# Shaping a minibinder against the sarcosine oxidase gamma subunit

The target is the gamma subunit of sarcosine oxidase from the SAR116 cluster, or possibly one domain of it. Its binding site is a largely helical patch of aliphatic and aromatic side chains, bordered by polar and charged groups.

Target sequence: MSYQTNIKKQGLSAIFDIKGNISAVSQRLSHLGLPMPTVANTASARDGQHLCWIGEEHWILLAPADQEEQLLDSLAPNDPAHDCRIVHVSDFYSLFTIIGKQADDIMAIASPLDTRPTKFADNAATYTEFFGIRGLVVRRSDGYIIAIERSYTDMITEYFDKVSTGKR

Starting binder, 79 residues: GDDDDDDDSPISKDFMIILLQMMLDFFKRMVEDGQFDNPEEAREEMEQYLKRFVEKAMKYGGFSEEEVYEMIEYVLANN

Predicted starting complex, target first:
Amino acid sequence: MSYQTNIKKQGLSAIFDIKGNISAVSQRLSHLGLPMPTVANTASARDGQHLCWIGEEHWILLAPADQEEQLLDSLAPNDPAHDCRIVHVSDFYSLFTIIGKQADDIMAIASPLDTRPTKFADNAATYTEFFGIRGLVVRRSDGYIIAIERSYTDMITEYFDKVSTGKR
Amino acid sequence: GDDDDDDDSPISKDFMIILLQMMLDFFKRMVEDGQFDNPEEAREEMEQYLKRFVEKAMKYGGFSEEEVYEMIEYVLANN
Repeated sequence: MSYQTNIKKQGLSAIFDIKGNISAVSQRLSHLGLPMPTVANTASARDGQHLCWIGEEHWILLAPADQEEQLLDSLAPNDPAHDCRIVHVSDFYSLFTIIGKQADDIMAIASPLDTRPTKFADNAATYTEFFGIRGLVVRRSDGYIIAIERSYTDMITEYFDKVSTGKR
Repeated sequence: GDDDDDDDSPISKDFMIILLQMMLDFFKRMVEDGQFDNPEEAREEMEQYLKRFVEKAMKYGGFSEEEVYEMIEYVLANN
């Protein structure tokens, strides 16, 4: 029996943990042109960037790896402000995408939240559990982005290779 | 013209066994990394994850409760 689900480890990504007062954070991020999500389970997306609400005064920004140098300069995580703290956390996470017919079933089993498309729409993002591991789940039109602690990367890759039934 | 037929296959028992092994191996890793203060706390947390696995395997995989517990016993016996 074969599954038609594409699970793929992503390459390097730029990831920032953002905490602070929404006015201060919005000002620091204003050059990105991303609306600030203010409601649980939401995110904004533009130019491959995802700004995800993960709690009160707390966001994660995901971006393509080729934007990392530019974002480090523009977001200035080493330039603290009293009401806005940004930490470059790319080294703490690995990203995976799950695309295909079984993607919804995999996520429904892996997470305590109901992440089916009818329940977890576009611009949905939540920080939750993925097979017992805390991580970020972001809904896309073609599936999901999963960001989990980097130390689990090899184990996840091994098991998802088995799920893909011979795809290498 | 005909399309390629893509049968939506149900989640197989072999697939569920792989996912269960993955979950338990990640849990063992968290214990080794010191995520829990003591073995009783770790055991309680593992029981909650297994309970959710049973519920979701039945709901989304269509397995009977007996089948899911057989999968769990198989995985535990084979490390």

The binder's first helix lies across target Ile106, Ile109 and Phe131 and along the target helix bearing Tyr152 and Tyr159. Its second helix reaches target Ala108 and Glu129.

All structures and outcomes here are computed, with nothing measured in a laboratory. Each variant is made from the best design so far, called the working design, and compared with it.

## 1. P10W/R29S

The P10W/R29S variant is a poorer predicted binder and is set aside. Binder Pro10 lies in a loop without a lasting target contact, whereas Arg29, in the first helix, hydrogen-bonds to the backbone of target Ser151 and rests against Tyr152 and Met155. Serine is probably too short to do the same, but the variant cannot be placed reliably, and either change could be responsible.

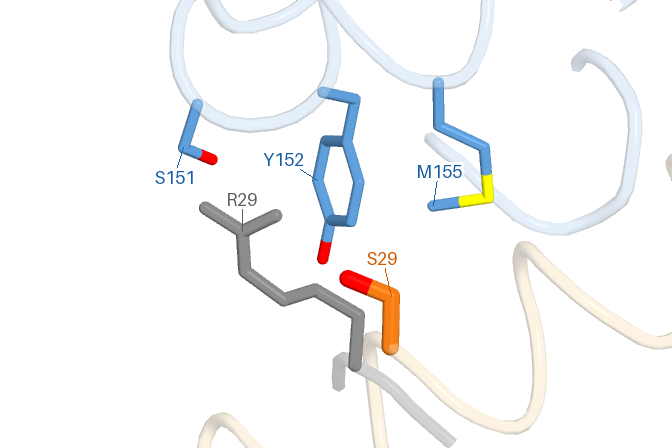
R29S with target Ser151, Tyr152 and Met155, showing the old side chain in gray, the new one in orange and the target's residues in blue. These views use one predicted model apiece and draw its polar contacts as dashes; the description keeps to bonds found in a majority of the models.

## 2. F26L

F26L is predicted to stabilize the complex and enters the working design. In the first helix, leucine keeps the phenylalanine's contacts with target Ile133, Tyr152, Met155 and Ile156, giving up Phe131. Binder Leu19 gains target Phe160, while binder Ile18 and Arg29 lose target Lys162 and Met155, respectively. A smaller hydrophobic side chain may let the helix settle more comfortably.

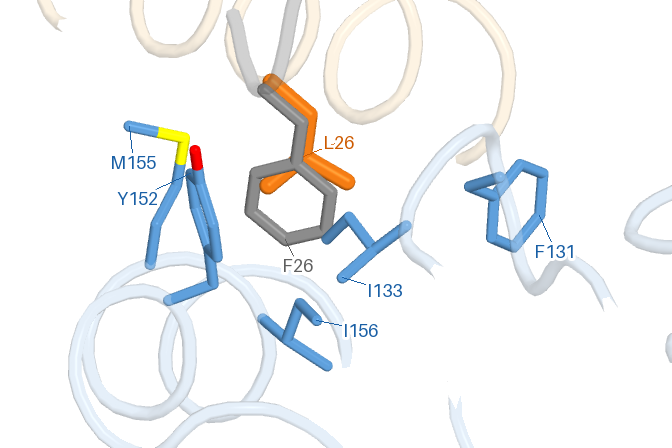
F26L among target Phe131, Ile133, Tyr152, Met155 and Ile156.

## 3. Q21Y/D25F

The calculation strongly disfavors Q21Y/D25F, and the pair is dropped. Binder Gln21 and Asp25, a turn apart on the first helix, both lie against target Tyr159, and Asp25 also hydrogen-bonds to it. Two new aromatic rings may crowd that tyrosine, although there is no dependable model of this complex and the changes cannot be judged separately.

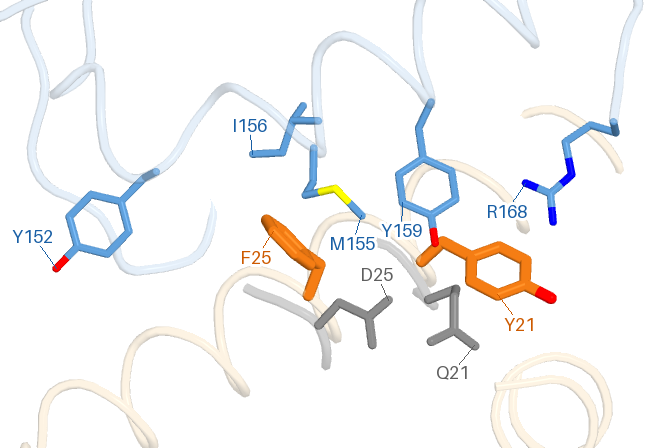
Q21Y/D25F with target Tyr152, Met155, Ile156, Tyr159 and Arg168.

## 4. F15V

F15V comes out ahead in the prediction and is kept. Early in the binder's first helix, Phe15 touches target Ile106 and Val163, while valine reaches only Val163. Elsewhere, binder Ile18 gains target Lys162 and Arg168, binder Tyr60 gains target Asp105, and binder Leu19 loses target Phe160. Removing the ring may therefore help by letting other side chains approach the target.

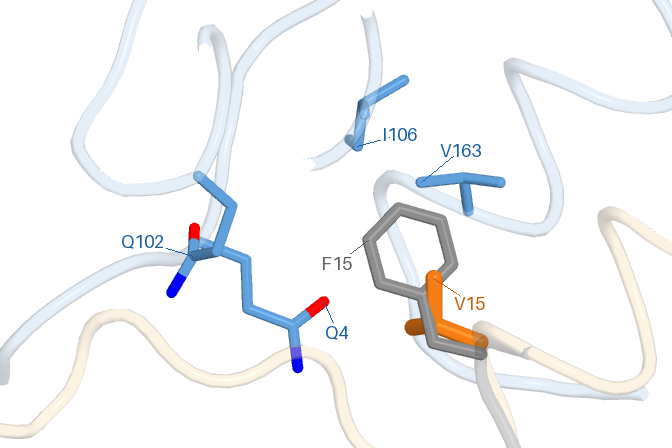
F15V beside target Gln4, Gln102, Ile106 and Val163.

## 5. D8G

D8G leaves the prediction about where it was and is not adopted. Asp8, in the binder's acidic opening loop, only grazes target Lys101, and glycine has no persistent contact. So marginal an encounter between opposite charges seems to contribute little.

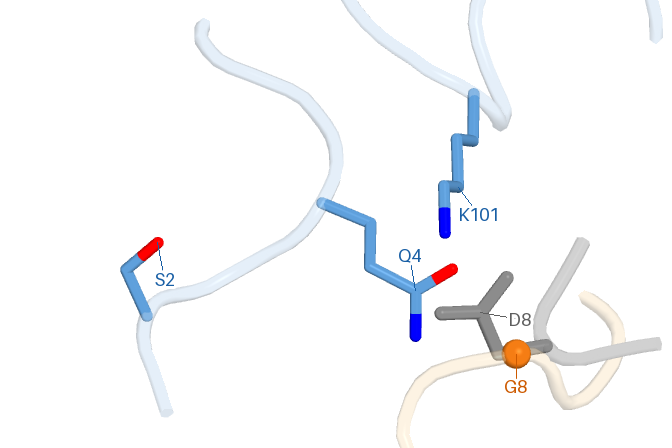
D8G with target Ser2, Gln4 and Lys101.

## 6. Y49I

The Y49I variant is expected to bind about as well as the working design, which keeps its tyrosine. On the second helix, binder Tyr49 lies against target Phe131 and Gly132 and hydrogen-bonds to their backbone. Isoleucine holds none of these contacts. Gains elsewhere, including binder Leu26 on target Phe131 and binder Tyr74 on target Arg168, may offset this and other losses, such as binder Ile18 leaving target Tyr159.

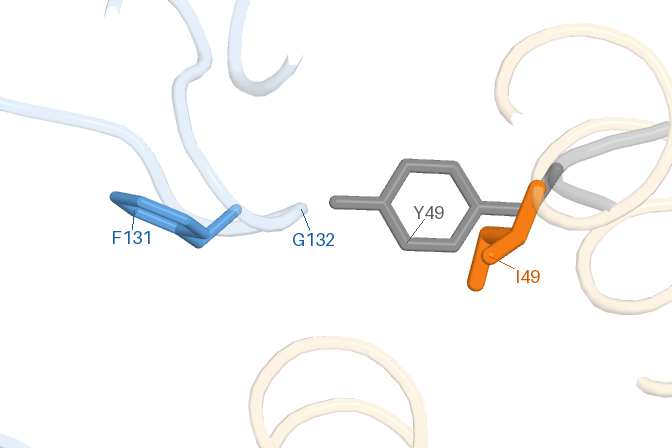
Y49I beside target Phe131 and Gly132.

## 7. S9A

S9A is neither favored nor disfavored by the calculation, so serine stays. Binder Ser9, in the opening loop, brushes target Gln102, and alanine brushes both Gln102 and Asp105. The serine hydroxyl appears to be dispensable.

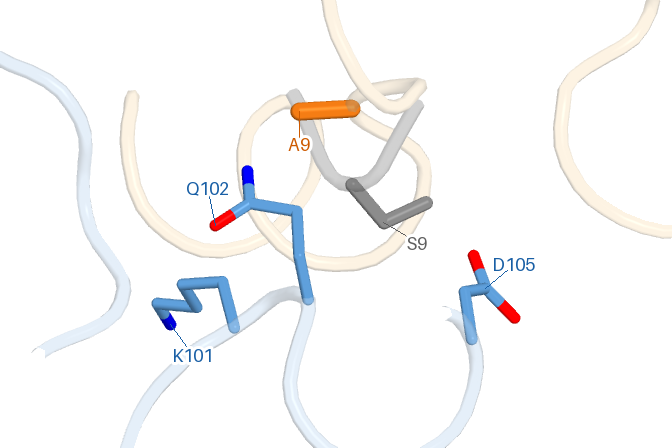
S9A with target Lys101, Gln102 and Asp105.

## 8. S9D

S9D comes out level in the prediction and is not kept. The faint contact with target Gln102 becomes a hydrogen bond from the binder's backbone. Such a bond requires no particular side chain, which fits the similar results for serine, alanine and aspartate.

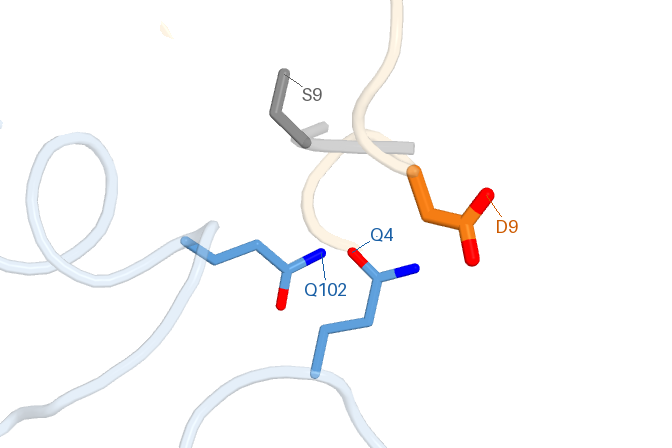
S9D with target Gln4 and Gln102, the old binder laid onto the new pose.

## 9. K13R/V15L

Predicted binding is essentially unchanged by K13R/V15L, and neither first-helix change is retained. Binder position 13 has no lasting target contact as lysine or arginine, and Leu15 touches target Val163 just as valine does. Binder Met30 and Tyr60 gain target Ile133 and Ile109, respectively, without evident benefit. Position 15 seems to accept either aliphatic residue, though leucine is not tested alone.

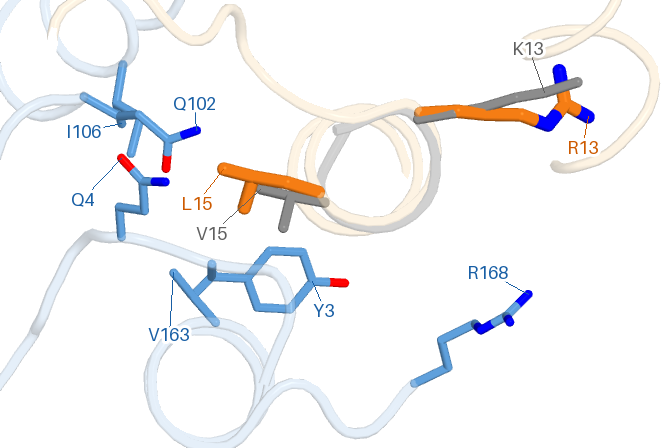
K13R/V15L with target Tyr3, Gln4, Gln102, Ile106, Val163 and Arg168.

## 10. K56R

K56R gives a comparable predicted binder, so lysine remains. From the second helix, binder Lys56 leans on target Ala108 and Ile109 and hydrogen-bonds to the backbone of Ala108 and Ser111. Arginine preserves all but the Ser111 bond, suggesting that either long, basic side chain can serve.

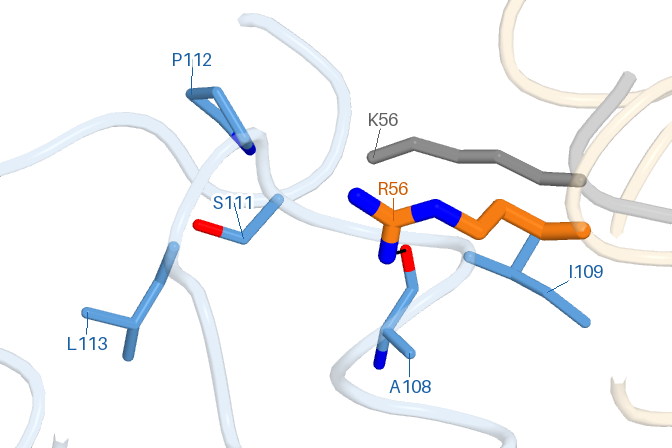
K56R with target Ala108, Ile109, Ser111, Pro112 and Leu113.

## 11. Q21E

The Q21E variant is expected to be a stronger binder and becomes the working design. Glutamate keeps this first-helix position against target Tyr159 and adds a salt bridge to target Arg168. Gaining a complementary charge with almost no change in shape plausibly explains the result. The backbone of binder Pro10 also gains a hydrogen bond to target Gln102, and binder Tyr60 meets target Ile109.

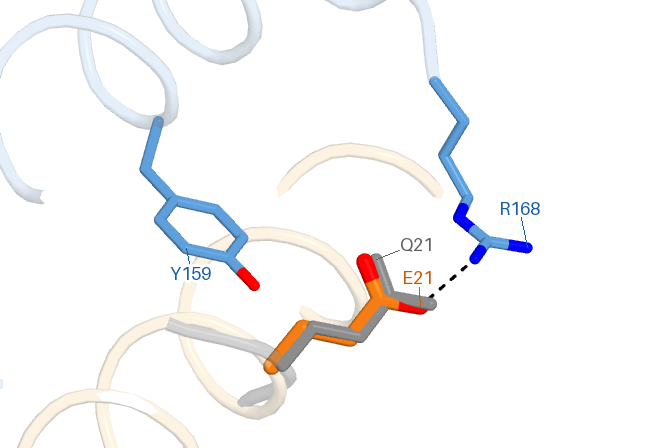
Q21E beside target Tyr159 and Arg168.

## 12. M22Q

M22Q is predicted to destabilize the complex severely and is discarded. Binder Met22, midway along the first helix, nestles among the rings of target Phe131, Tyr159 and Phe160. The variant has no reliable bound arrangement, but the likely difficulty is burying a polar amide among rings that cannot replace its hydrogen bonds to water.

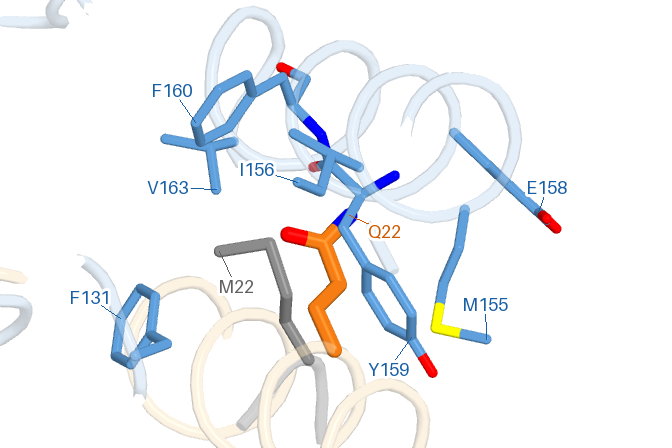
M22Q laid onto the earlier design's pose, with target Phe131, Met155, Ile156, Glu158, Tyr159, Phe160 and Val163.

## 13. L19R

L19R falls far behind in the prediction, and leucine stays. One turn from Met22, binder Leu19 sits against target Ile106 and Phe131. Where the variant would dock is uncertain, but arginine presumably brings both excess length and an unpaired charge into a nonpolar space.

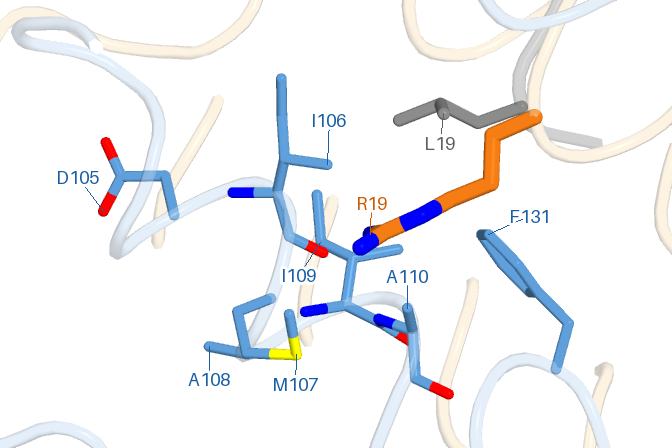
L19R laid onto the earlier design's pose, with target Asp105 through Ala110 and Phe131.

## 14. I11V

I11V makes no clear difference to the prediction and is left out. Binder Ile11, in the loop before the first helix, contacts target Gln102, Asp105 and Ile106, while the shorter valine retains only Gln102. Binder Ser9 loses its backbone hydrogen bond to target Gln102, but binder Gln35 gains a hydrogen bond to target Tyr152, which may compensate.

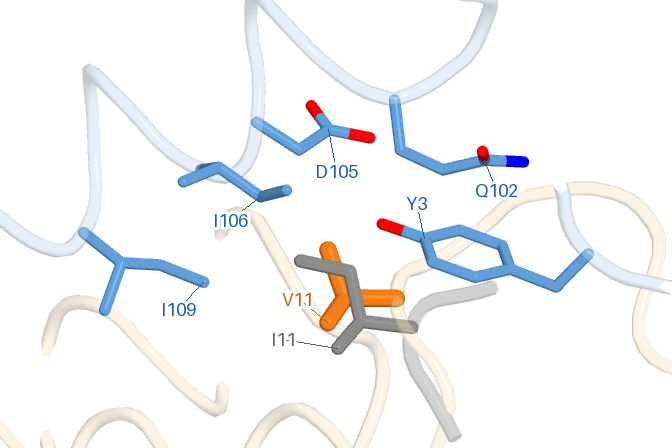
I11V with target Tyr3, Gln102, Asp105, Ile106 and Ile109.

## 15. D6S

With D6S, predicted stability is much the same, and the working design stands. Binder Asp6 skims target Tyr3, whereas serine has no settled contact. Binder Asp14 gains a salt bridge to target Arg168 as binder Ser9 loses its backbone bond to target Gln102. The opening loop again appears tolerant.

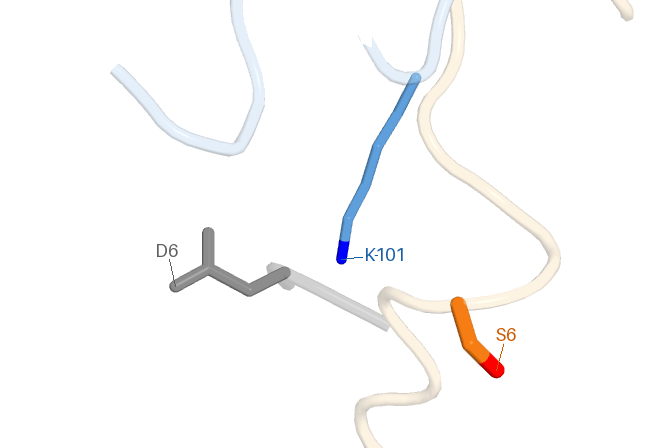
D6S with target Lys101, the old binder laid onto the new pose.

## 16. I18M

I18M is expected to give a weaker binder and is rejected. In the first helix, binder Ile18 contacts target Tyr159, Lys162, Val163 and Arg168. Methionine exchanges Tyr159 for Lys167, and binder Asp14 comes to rest against target Arg168. A compact, branched side chain against the aromatic ring may be worth more than a flexible one reaching toward the target's tail.

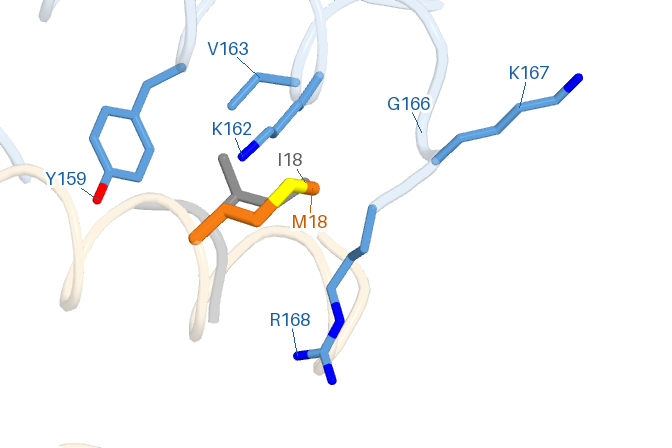
I18M with target Tyr159, Lys162, Val163, Gly166, Lys167 and Arg168.

## 17. Y49R

Y49R is favored by the calculation and carried forward. By this stage, Tyr49 on the binder's second helix rests only on target Gly132. Arginine makes just glancing contact with target Phe131 and Gly132, and binder Asp25 loses target Met155, so the contacts do not explain the gain. Attraction to nearby target Glu129, which isoleucine could not offer, is possible, but no salt bridge is seen.

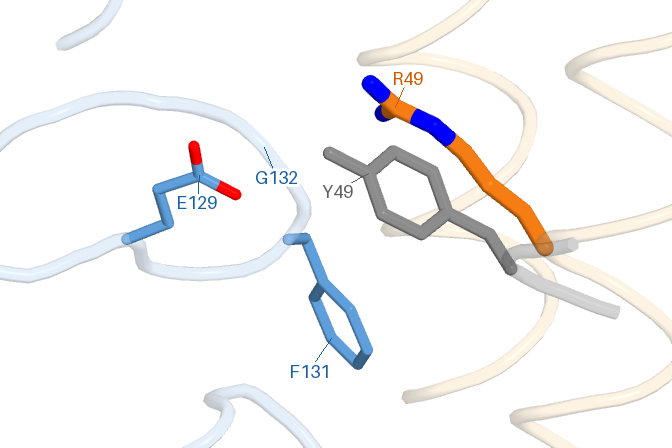
Y49R with target Glu129, Phe131 and Gly132.

## 18. D25A/M30Q

D25A/M30Q yields a better predicted binder, and both first-helix changes are kept. Binder Ala25 still touches target Tyr159, without the aspartate's hydrogen bond. Where binder Met30 simply rests on target Gly132, glutamine hydrogen-bonds to that residue's backbone and contacts Ile133. Binder Met22 and Arg29 also gain target Ile156 and Met155, respectively. The new bond and alanine's small size and helical preference could all help, but neither change can be credited alone.

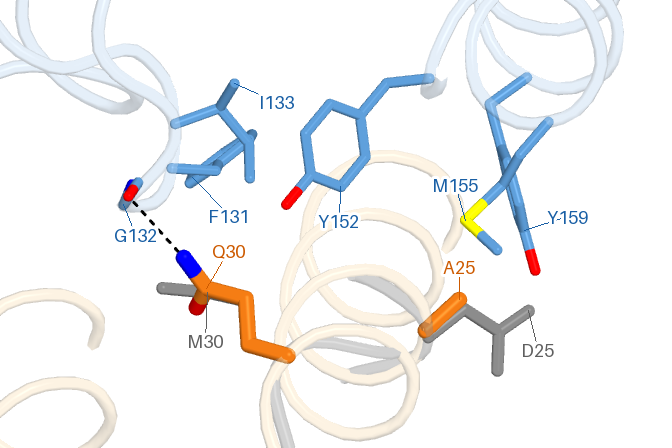
D25A/M30Q with target Phe131, Gly132, Ile133, Tyr152, Met155 and Tyr159.

## What the target wants from a binder

The best design overall carries F15V/Q21E/D25A/F26L/M30Q/Y49R. It is a far better predicted binder than the starting design, and its interface is modelled with confidence.

Final sequence: GDDDDDDDSPISKDVMIILLEMMLALFKRQVEDGQFDNPEEAREEMEQRLKRFVEKAMKYGGFSEEEVYEMIEYVLANN

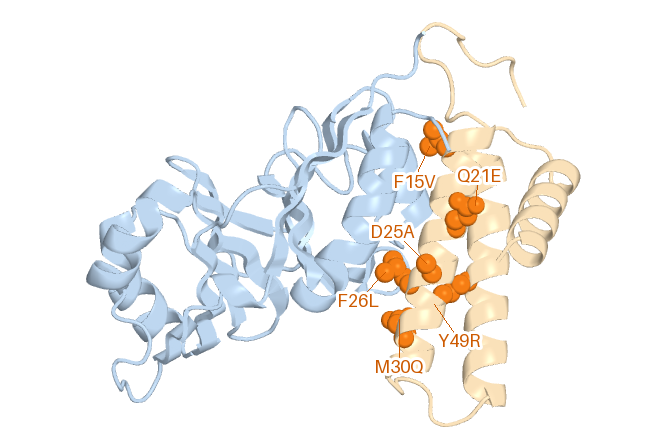
The whole final complex, with the target in pale blue, the binder in pale orange and side chains that differ from the start as orange spheres.

The predictions favor a helix with a closely fitted hydrophobic face. Binder Leu19 and Met22 form its center, together covering target Ile106, Phe131, Tyr159 and Phe160. Around them, the binder does better with isoleucine than methionine at 18, leucine than phenylalanine at 26, and valine than phenylalanine at 15.

At the rim, the predictions favor polar partners. Binder Arg29, Gln30 and Lys56 hydrogen-bond to the target's backbone, with Gln30 supported only in combination with Ala25. Glutamate is preferred at binder position 21, although in the final model it is binder Asp14 that forms the salt bridge to target Arg168. Arginine is preferred at binder position 49, for reasons that remain unclear.

The changes to avoid, by these predictions, are a charge at binder position 19 or a polar amide at 22, aromatic rings at both 21 and 25, and the P10W/R29S pair. The substitutions tried at binder loop positions 6, 8, 9 and 11 offer little predicted gain or loss.